Researcher: The target is a GntR family transcriptional regulator from Pseudoclavibacter, possibly one domain of it.

Target sequence: MSAGDFFEHLSIGGDSSRPPGKQLRDAIIDAVERGDLEPGERLPPVRTLAGTLGVAPGTVAKCYTTLEKQGVVVGRGRAGTFVTDDSRHGDVRLTAAARAFAVEARELGVSDDEAVAAVFEAFSISAEHHGRA

Starting minibinder: SARRLYREFKREFKKAPRKDKKKLVIEFLEKLSKEAAKNSPRTGRNVRFMMLAVKEAKNLSEETLARLGRMALEYVLRNQ

This is the structural model for those sequences.
């Protein structure tokens, strides 16, 4: 399946429980994980995709910016926006989440030791529902 | 098994120079992720997220690196 075919058949807005921008972001991440969008493939221009999907151009622009911050795509100025060359497509969502967490932790001034330990503890806490000493 | 992977990790971690210890943690977490996924795809994915978080970190102490290996094993054993 080509990138054009994926975006041509994409439908957004059917799930009223999620904002259209989040639906678009999740759809792109899932497509990269499946291989429907390959590394180095070009995403449609913001206005073109907005017209195709029937959403505001600002919604698509924000989506692309968020995907870039998460390491899923990279902007190359006038050349456009492209799927990044990450190591494993199956890890795209996990890698994006890990990078977003690292950015937030550093903005909070948390050391790398504290940030990584918090990730591991979060999985333990959600499983046990215990207070920590 | 997860315990065997951890014992191998501990031996190699103890011997390794400080500069190599982060890599050993990442390698252990990757193997542990695959082992855990055999019984629980969710547990395997969560260990893989732990590994990716370690990869994003630039400055981890040796004490933290040792503790992270132990924490990951305990997580997997609890969720078998």
């Amino acid at each position: 399946m080509s990138a054009g075919d994926f975006f041509e058949h994409l439908s957004i807005g059917g799930d009223s429980s999620r904002p259209p921008g989040k639906q678009l972001r999740d759809a792109i991440i899932d497509a990269v994980e499946r291989g429907d969008l390959e590394p180095g493939e070009r995403l449609p221009p913001v206005r073109t995709l907005a017209g195709t999907l029937g959403v505001a151009p600002g919604t698509v622009a924000k989506c692309y910016t968020t995907l870039e911050k998460q390491g899923v795509v990279v902007g190359r100025g006038r050349a456009g926006t492209f799927v990044t060359d990450d190591s494993r497509h199956g890890d795209v969502r996990l890698t994006a989440a890990a990078r977003a967490f690292a950015v937030e932790a550093r903005e909070l001034g948390v050391s790398d030791d504290e940030a990584v330990a918090a990730v591991f503890e979060a999985f333990s806490i959600s499983a046990e529902h215990h207070g920590r000493a | 098994s997860a315990r065997r992977l951890y014992r191998e990790f501990k031996r190699e971690f103890k011997k390794a120079p400080r500069k190599d210890k982060k890599k050993l943690v990442i390698e252990f977490l990757e193997k542990l992720s695959k082992e855990a996924a055999k019984n629980s795809p969710r547990t395997g994915r969560n260990v893989r997220f732990m590994m990716l978080a370690v990869k994003e970190a630039k400055n981890l102490s040796e004490e933290t690196l040792a503790r992270l290996g132990r924490m990951a094993l305990e997580y997997v054993l609890r969720n078998q």

Modeller: Every structure and binding outcome here is a computed prediction, and none comes from an experiment.

Researcher: The first round changes the binder's valine 54 to histidine and alanine 72 to arginine. What happens?

Modeller: The pair is predicted to diminish binding sharply. Val54 rests against the target's Phe120, and Ala72 grazes the same ring. After the edits, no reliable pose emerges. Larger, polar side chains may suit this hydrophobic spot poorly, but their effects cannot be separated.

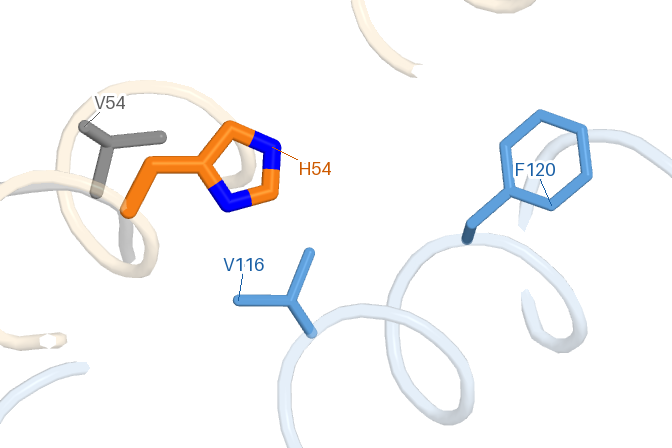
Valine 54 to histidine beside the target's Val116 and Phe120, with the old side chain gray, the new one orange and target residues blue. Each close-up shows one of several predicted models, with close polar atoms joined by dashes; the discussion ignores those that don't recur across predictions.

Researcher: What about lysine 55 to methionine with alanine 72 to glutamate?

Modeller: These are predicted to boost binding, and the design becomes the template. Neither residue 55 side chain holds a steady contact, and Glu72 only brushes the target's Phe120, as alanine does. The pose moves, though: the binder's Met50 trades the target's Phe123 for Val116 and Val119, while its Ala53 leaves Val119 and its Val54 leaves Phe120. That reseating may explain the gain, which belongs to the pair.

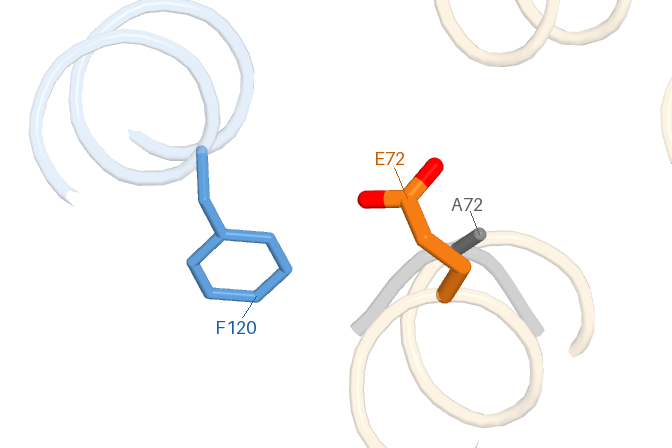
Alanine 72 to glutamate, with the target's Phe120.

Researcher: And arginine 42 to lysine with phenylalanine 49 to methionine?

Modeller: A steep drop in binding is predicted, with no dependable pose. Arg42 has no lasting contact, whereas Phe49 lies against the target's Leu94, Ala97, Ala98, Val119 and Phe123. Replacing a broad ring with a flexible chain in that hydrophobic patch is the likelier cause, though it is not isolated here.

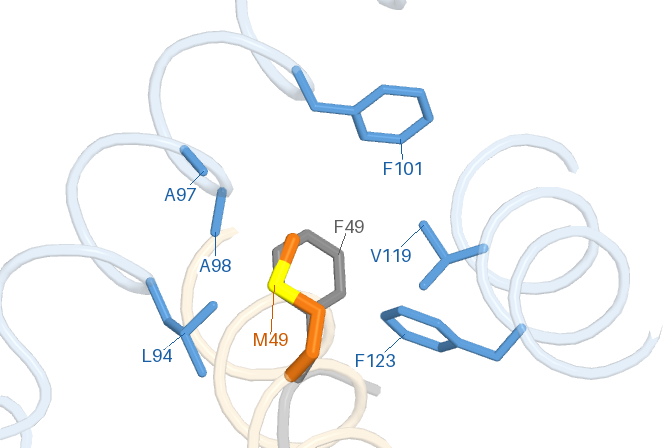
Phenylalanine 49 to methionine among the target's Leu94, Ala97, Ala98, Phe101, Val119 and Phe123.

Researcher: How does leucine 60 to glutamine fare?

Modeller: It is predicted to diminish binding greatly. Leu60, in the loop between the binder's third and fourth helices, sits against the target's Asp112 and Val116. With glutamine the placement becomes uncertain, suggesting that this partly covered position needs a nonpolar side chain.

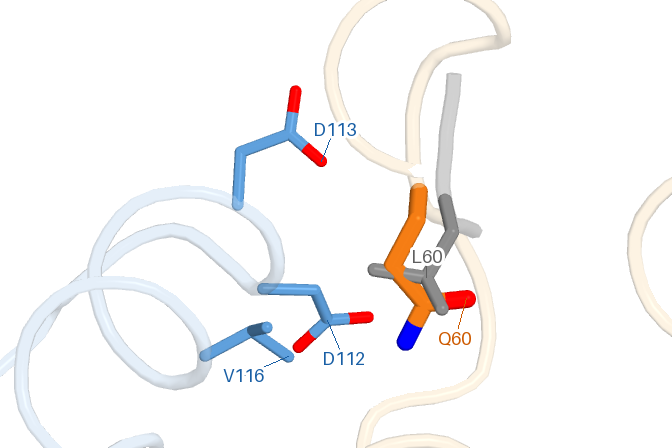
Leucine 60 to glutamine near the target's Asp112, Asp113 and Val116.

Researcher: Next come arginine 48 to leucine and serine 61 to aspartate.

Modeller: Predicted binding falls heavily, and the pose is no longer trustworthy. In the template, Arg48 forms a salt bridge with the target's Asp91 and touches Leu94, while Ser61 hydrogen-bonds to the target's Asp113 through backbone and side chain. Leucine cannot make that bridge, and aspartate would bring like charges together. Either could contribute.

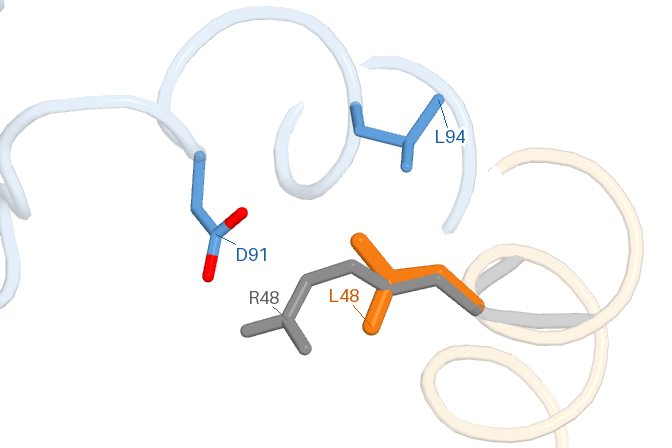
Arginine 48 to leucine, laid onto the earlier pose, with the target's Asp91 and Leu94.

Researcher: What does lysine 58 to proline do?

Modeller: Proline is predicted to boost binding, so it joins the template. Lys58 makes a backbone hydrogen bond to the target's Asp112, while Pro58 only skims Asp112 and Arg106. The contacts don't account for the gain. Proline restricts the backbone, so it may hold the loop in a useful shape.

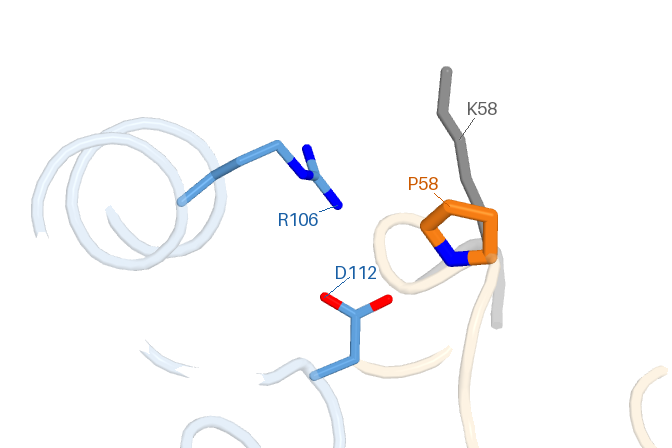
Lysine 58 to proline beside the target's Arg106 and Asp112.

Researcher: Then leucine 60 to isoleucine with methionine 71 to leucine?

Modeller: Predicted binding is essentially unchanged, and the template stays. Ile60 keeps the contact with the target's Asp112 but loses Val116. Leu71 meets the target's Phe120 as methionine does, and the binder's Thr64 settles against the target's Asp113. Together, these nonpolar swaps seem tolerated.

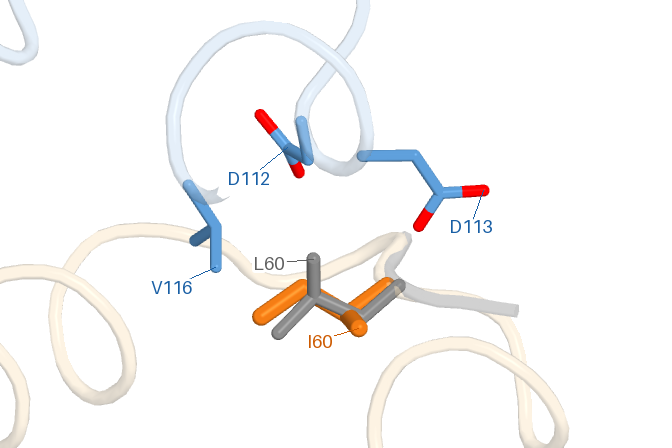
Leucine 60 to isoleucine, with the target's Asp112, Asp113 and Val116.

Researcher: And leucine 60 to arginine?

Modeller: That edit is predicted to diminish binding severely. Leucine's contacts with the target's Asp112 and Val116 give way to an unresolved pose. Although acidic target residues are close, a positive charge apparently cannot substitute for hydrophobic packing, which agrees with the glutamine result.

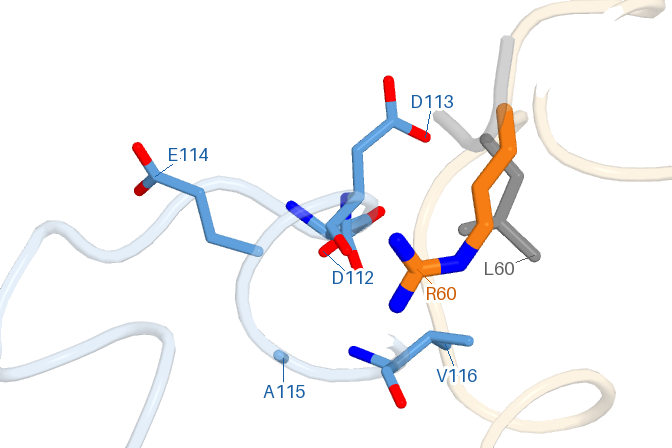
Leucine 60 to arginine, laid onto the earlier pose, beside the target's Asp112 through Val116.

Researcher: What about asparagine 46 to glutamate with leucine 60 to methionine?

Modeller: The prediction is for about the same binding, so neither is kept. Glu46 lies on the target's Phe123 like asparagine, and Met60 retains Asp112 and Val116. The binder's Arg42, Thr64 and Tyr75 pick up the target's His130, Asp113 and Phe120, respectively, without net benefit. Again, a nonpolar residue 60 appears acceptable.

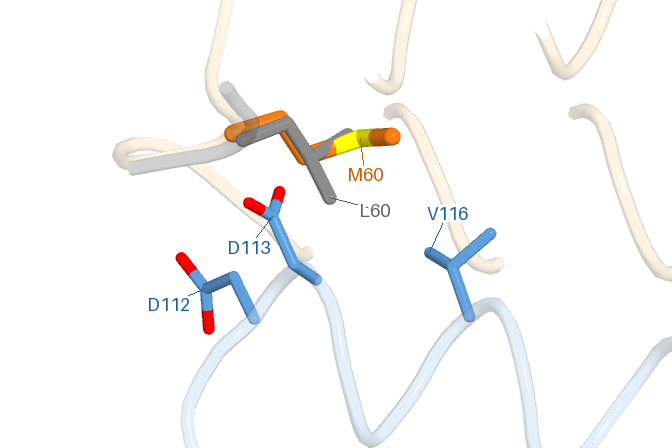
Leucine 60 to methionine near the target's Asp112, Asp113 and Val116.

Researcher: How about valine 54 to leucine?

Modeller: Leucine is predicted to diminish binding. Val54 only just reaches the target's Val116, and Leu54 presses against it more fully. Added contact is evidently not enough; the longer side chain may crowd the binder's third helix against the target.

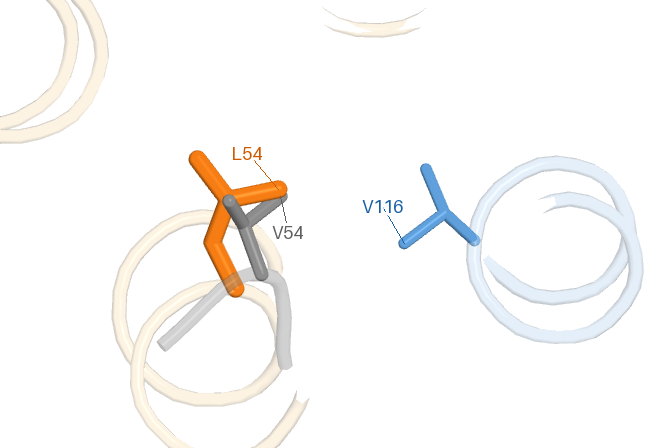
Valine 54 to leucine beside the target's Val116.

Researcher: And arginine 48 to methionine?

Modeller: Binding is predicted to hold level, and the template keeps arginine. Met48 loses the salt bridge to the target's Asp91 but still leans on Leu94. The bridge therefore looks dispensable here. That casts suspicion on Asp61 in the earlier paired round, although leucine and methionine need not behave alike.

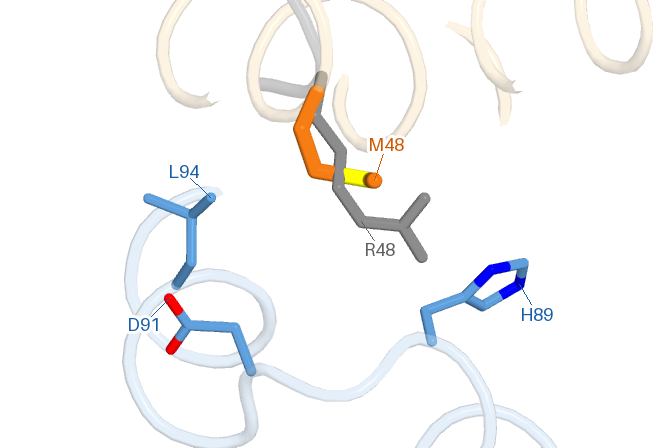
Arginine 48 to methionine, with the target's His89, Asp91 and Leu94.

Researcher: What comes of methionine 71 to serine?

Modeller: This edit is predicted to boost binding and is carried forward. Ser71, on the binder's fourth helix, still touches the target's Phe120. Elsewhere, the binder's Glu30 gains a salt bridge to the target's Lys69, and its Arg48 hydrogen-bonds to the backbone of the target's Lys69 and Gln70. Its Glu56 loses a bridge to the target's Arg99. A smaller side chain may let the binder settle toward these new partners.

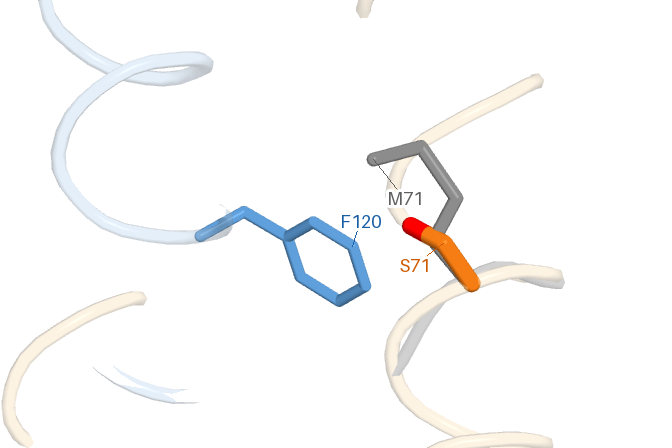
Methionine 71 to serine beside the target's Phe120, with the old binder laid onto the new pose.

Researcher: And phenylalanine 49 to isoleucine?

Modeller: The swap is predicted to diminish binding. Phe49 spans the target's Ala97, Ala98, Val119 and Phe123; Ile49 keeps Phe123 and finds Leu94 but loses the rest. The binder's Tyr75 also leaves Phe123. New contacts from its Ala53, Glu56 and Asn59 do not compensate, suggesting that the aromatic ring fills this patch better.

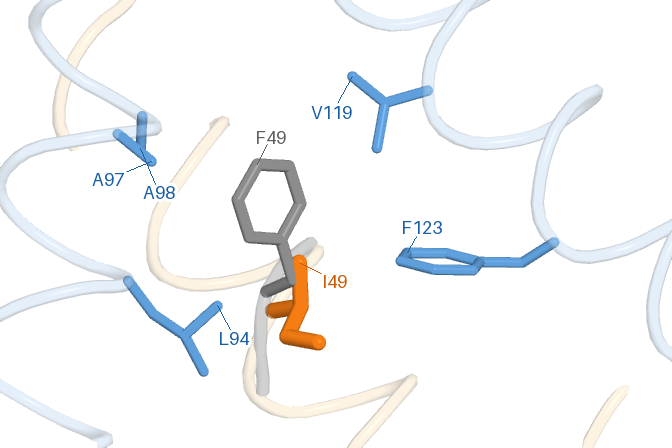
Phenylalanine 49 to isoleucine among the target's Leu94, Ala97, Ala98, Val119 and Phe123.

Researcher: What about asparagine 59 to lysine?

Modeller: Lysine is predicted to diminish binding by a wide margin. Both residues make a backbone hydrogen bond to the target's Asp112, and Lys59 also lies against it, so the contacts leave the loss unexplained. Asparagine may favor a loop conformation that lysine adopts less readily.

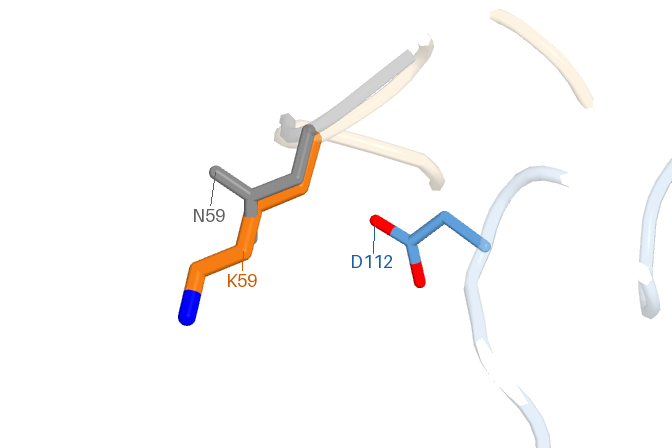
Asparagine 59 to lysine, with the target's Asp112.

Researcher: And asparagine 46 to tryptophan?

Modeller: Weaker binding is predicted. Trp46 rests on the target's Phe123, just as Asn46 does, and gains no new partner. Since glutamate is tolerated here in a paired round, the trouble may be tryptophan's bulk, though the contacts don't show this.

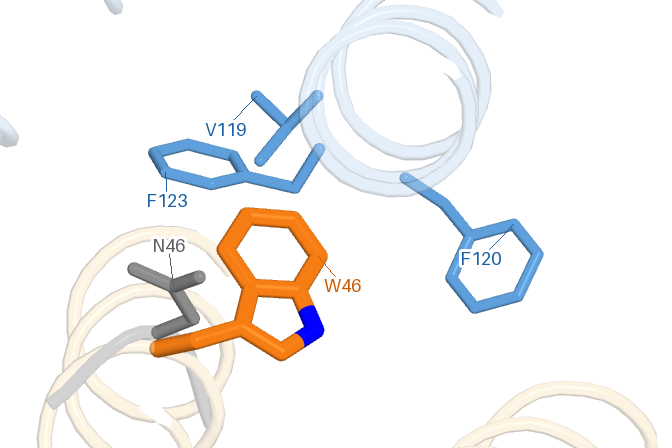
Asparagine 46 to tryptophan near the target's Val119, Phe120 and Phe123.

Researcher: How do serine 71 to phenylalanine and tyrosine 75 to lysine fare?

Modeller: Together they are predicted to diminish binding drastically, leaving no credible pose. In the template, Ser71 meets the target's Phe120 and Tyr75 meets Phe123. The edits put bulk where a small residue does well and replace an aromatic contact with a charge. Either or both could be responsible.

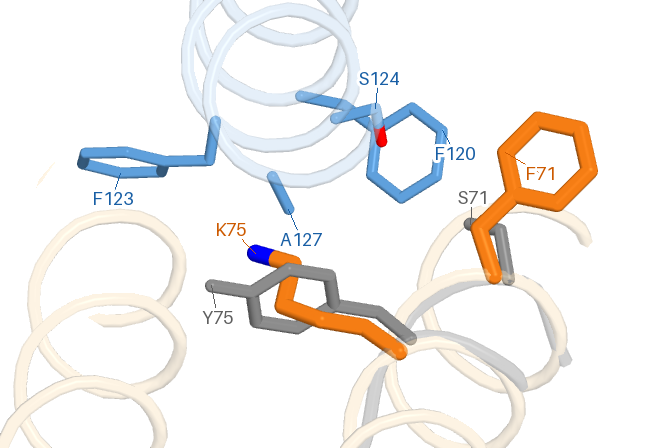
Serine 71 to phenylalanine and tyrosine 75 to lysine, laid onto the earlier pose, with the target's Phe120, Phe123, Ser124 and Ala127.

Researcher: Which design is best overall?

Modeller: The template carrying lysine 55 to methionine, lysine 58 to proline, methionine 71 to serine and alanine 72 to glutamate. It is predicted to bind far better than the start, with a confidently modelled interface.

Final sequence: SARRLYREFKREFKKAPRKDKKKLVIEFLEKLSKEAAKNSPRTGRNVRFMMLAVMEAPNLSEETLARLGRSELEYVLRNQ

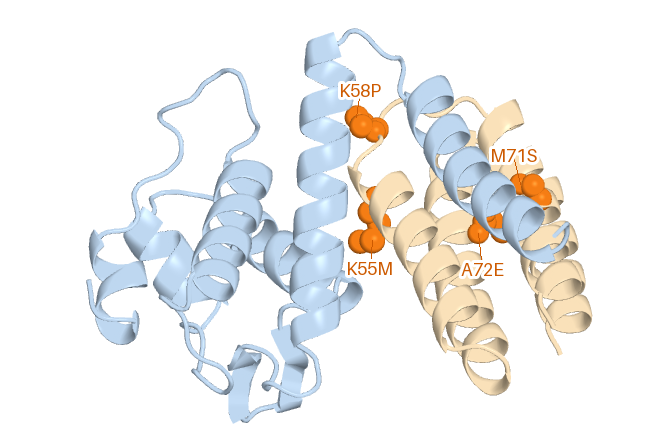
The final complex, with the target pale blue, the binder pale orange and side chains that differ from the start as orange spheres.

Researcher: So what does this target want from a binder?

Modeller: The predictions favor nonpolar cover for the target's Ala97, Ala98, Val116, Val119, Phe120 and Phe123. The binder supplies an aromatic Phe49 at the center, supported by Met50 and Tyr75, and a hydrophobic residue 60, where leucine, isoleucine or methionine appears to serve. Modest side chains are preferred nearby: valine at 54 and serine at 71.

At one edge, the target's Asp112 and Asp113 take hydrogen bonds from the binder's Asn59, Ser61 and Thr64, with proline favored at 58. At another, the target's Lys69 and Gln70 meet the binder's Glu30, Arg48 and Met55, though those contacts are not individually shown to be necessary.

The predictions argue against polar or charged side chains at binder position 60, lysine at 59, giving up the ring at 49, and extra bulk at 46 or 54. Aspartate at 61, phenylalanine at 71 and lysine at 75 also warrant caution, although each appears only alongside another edit.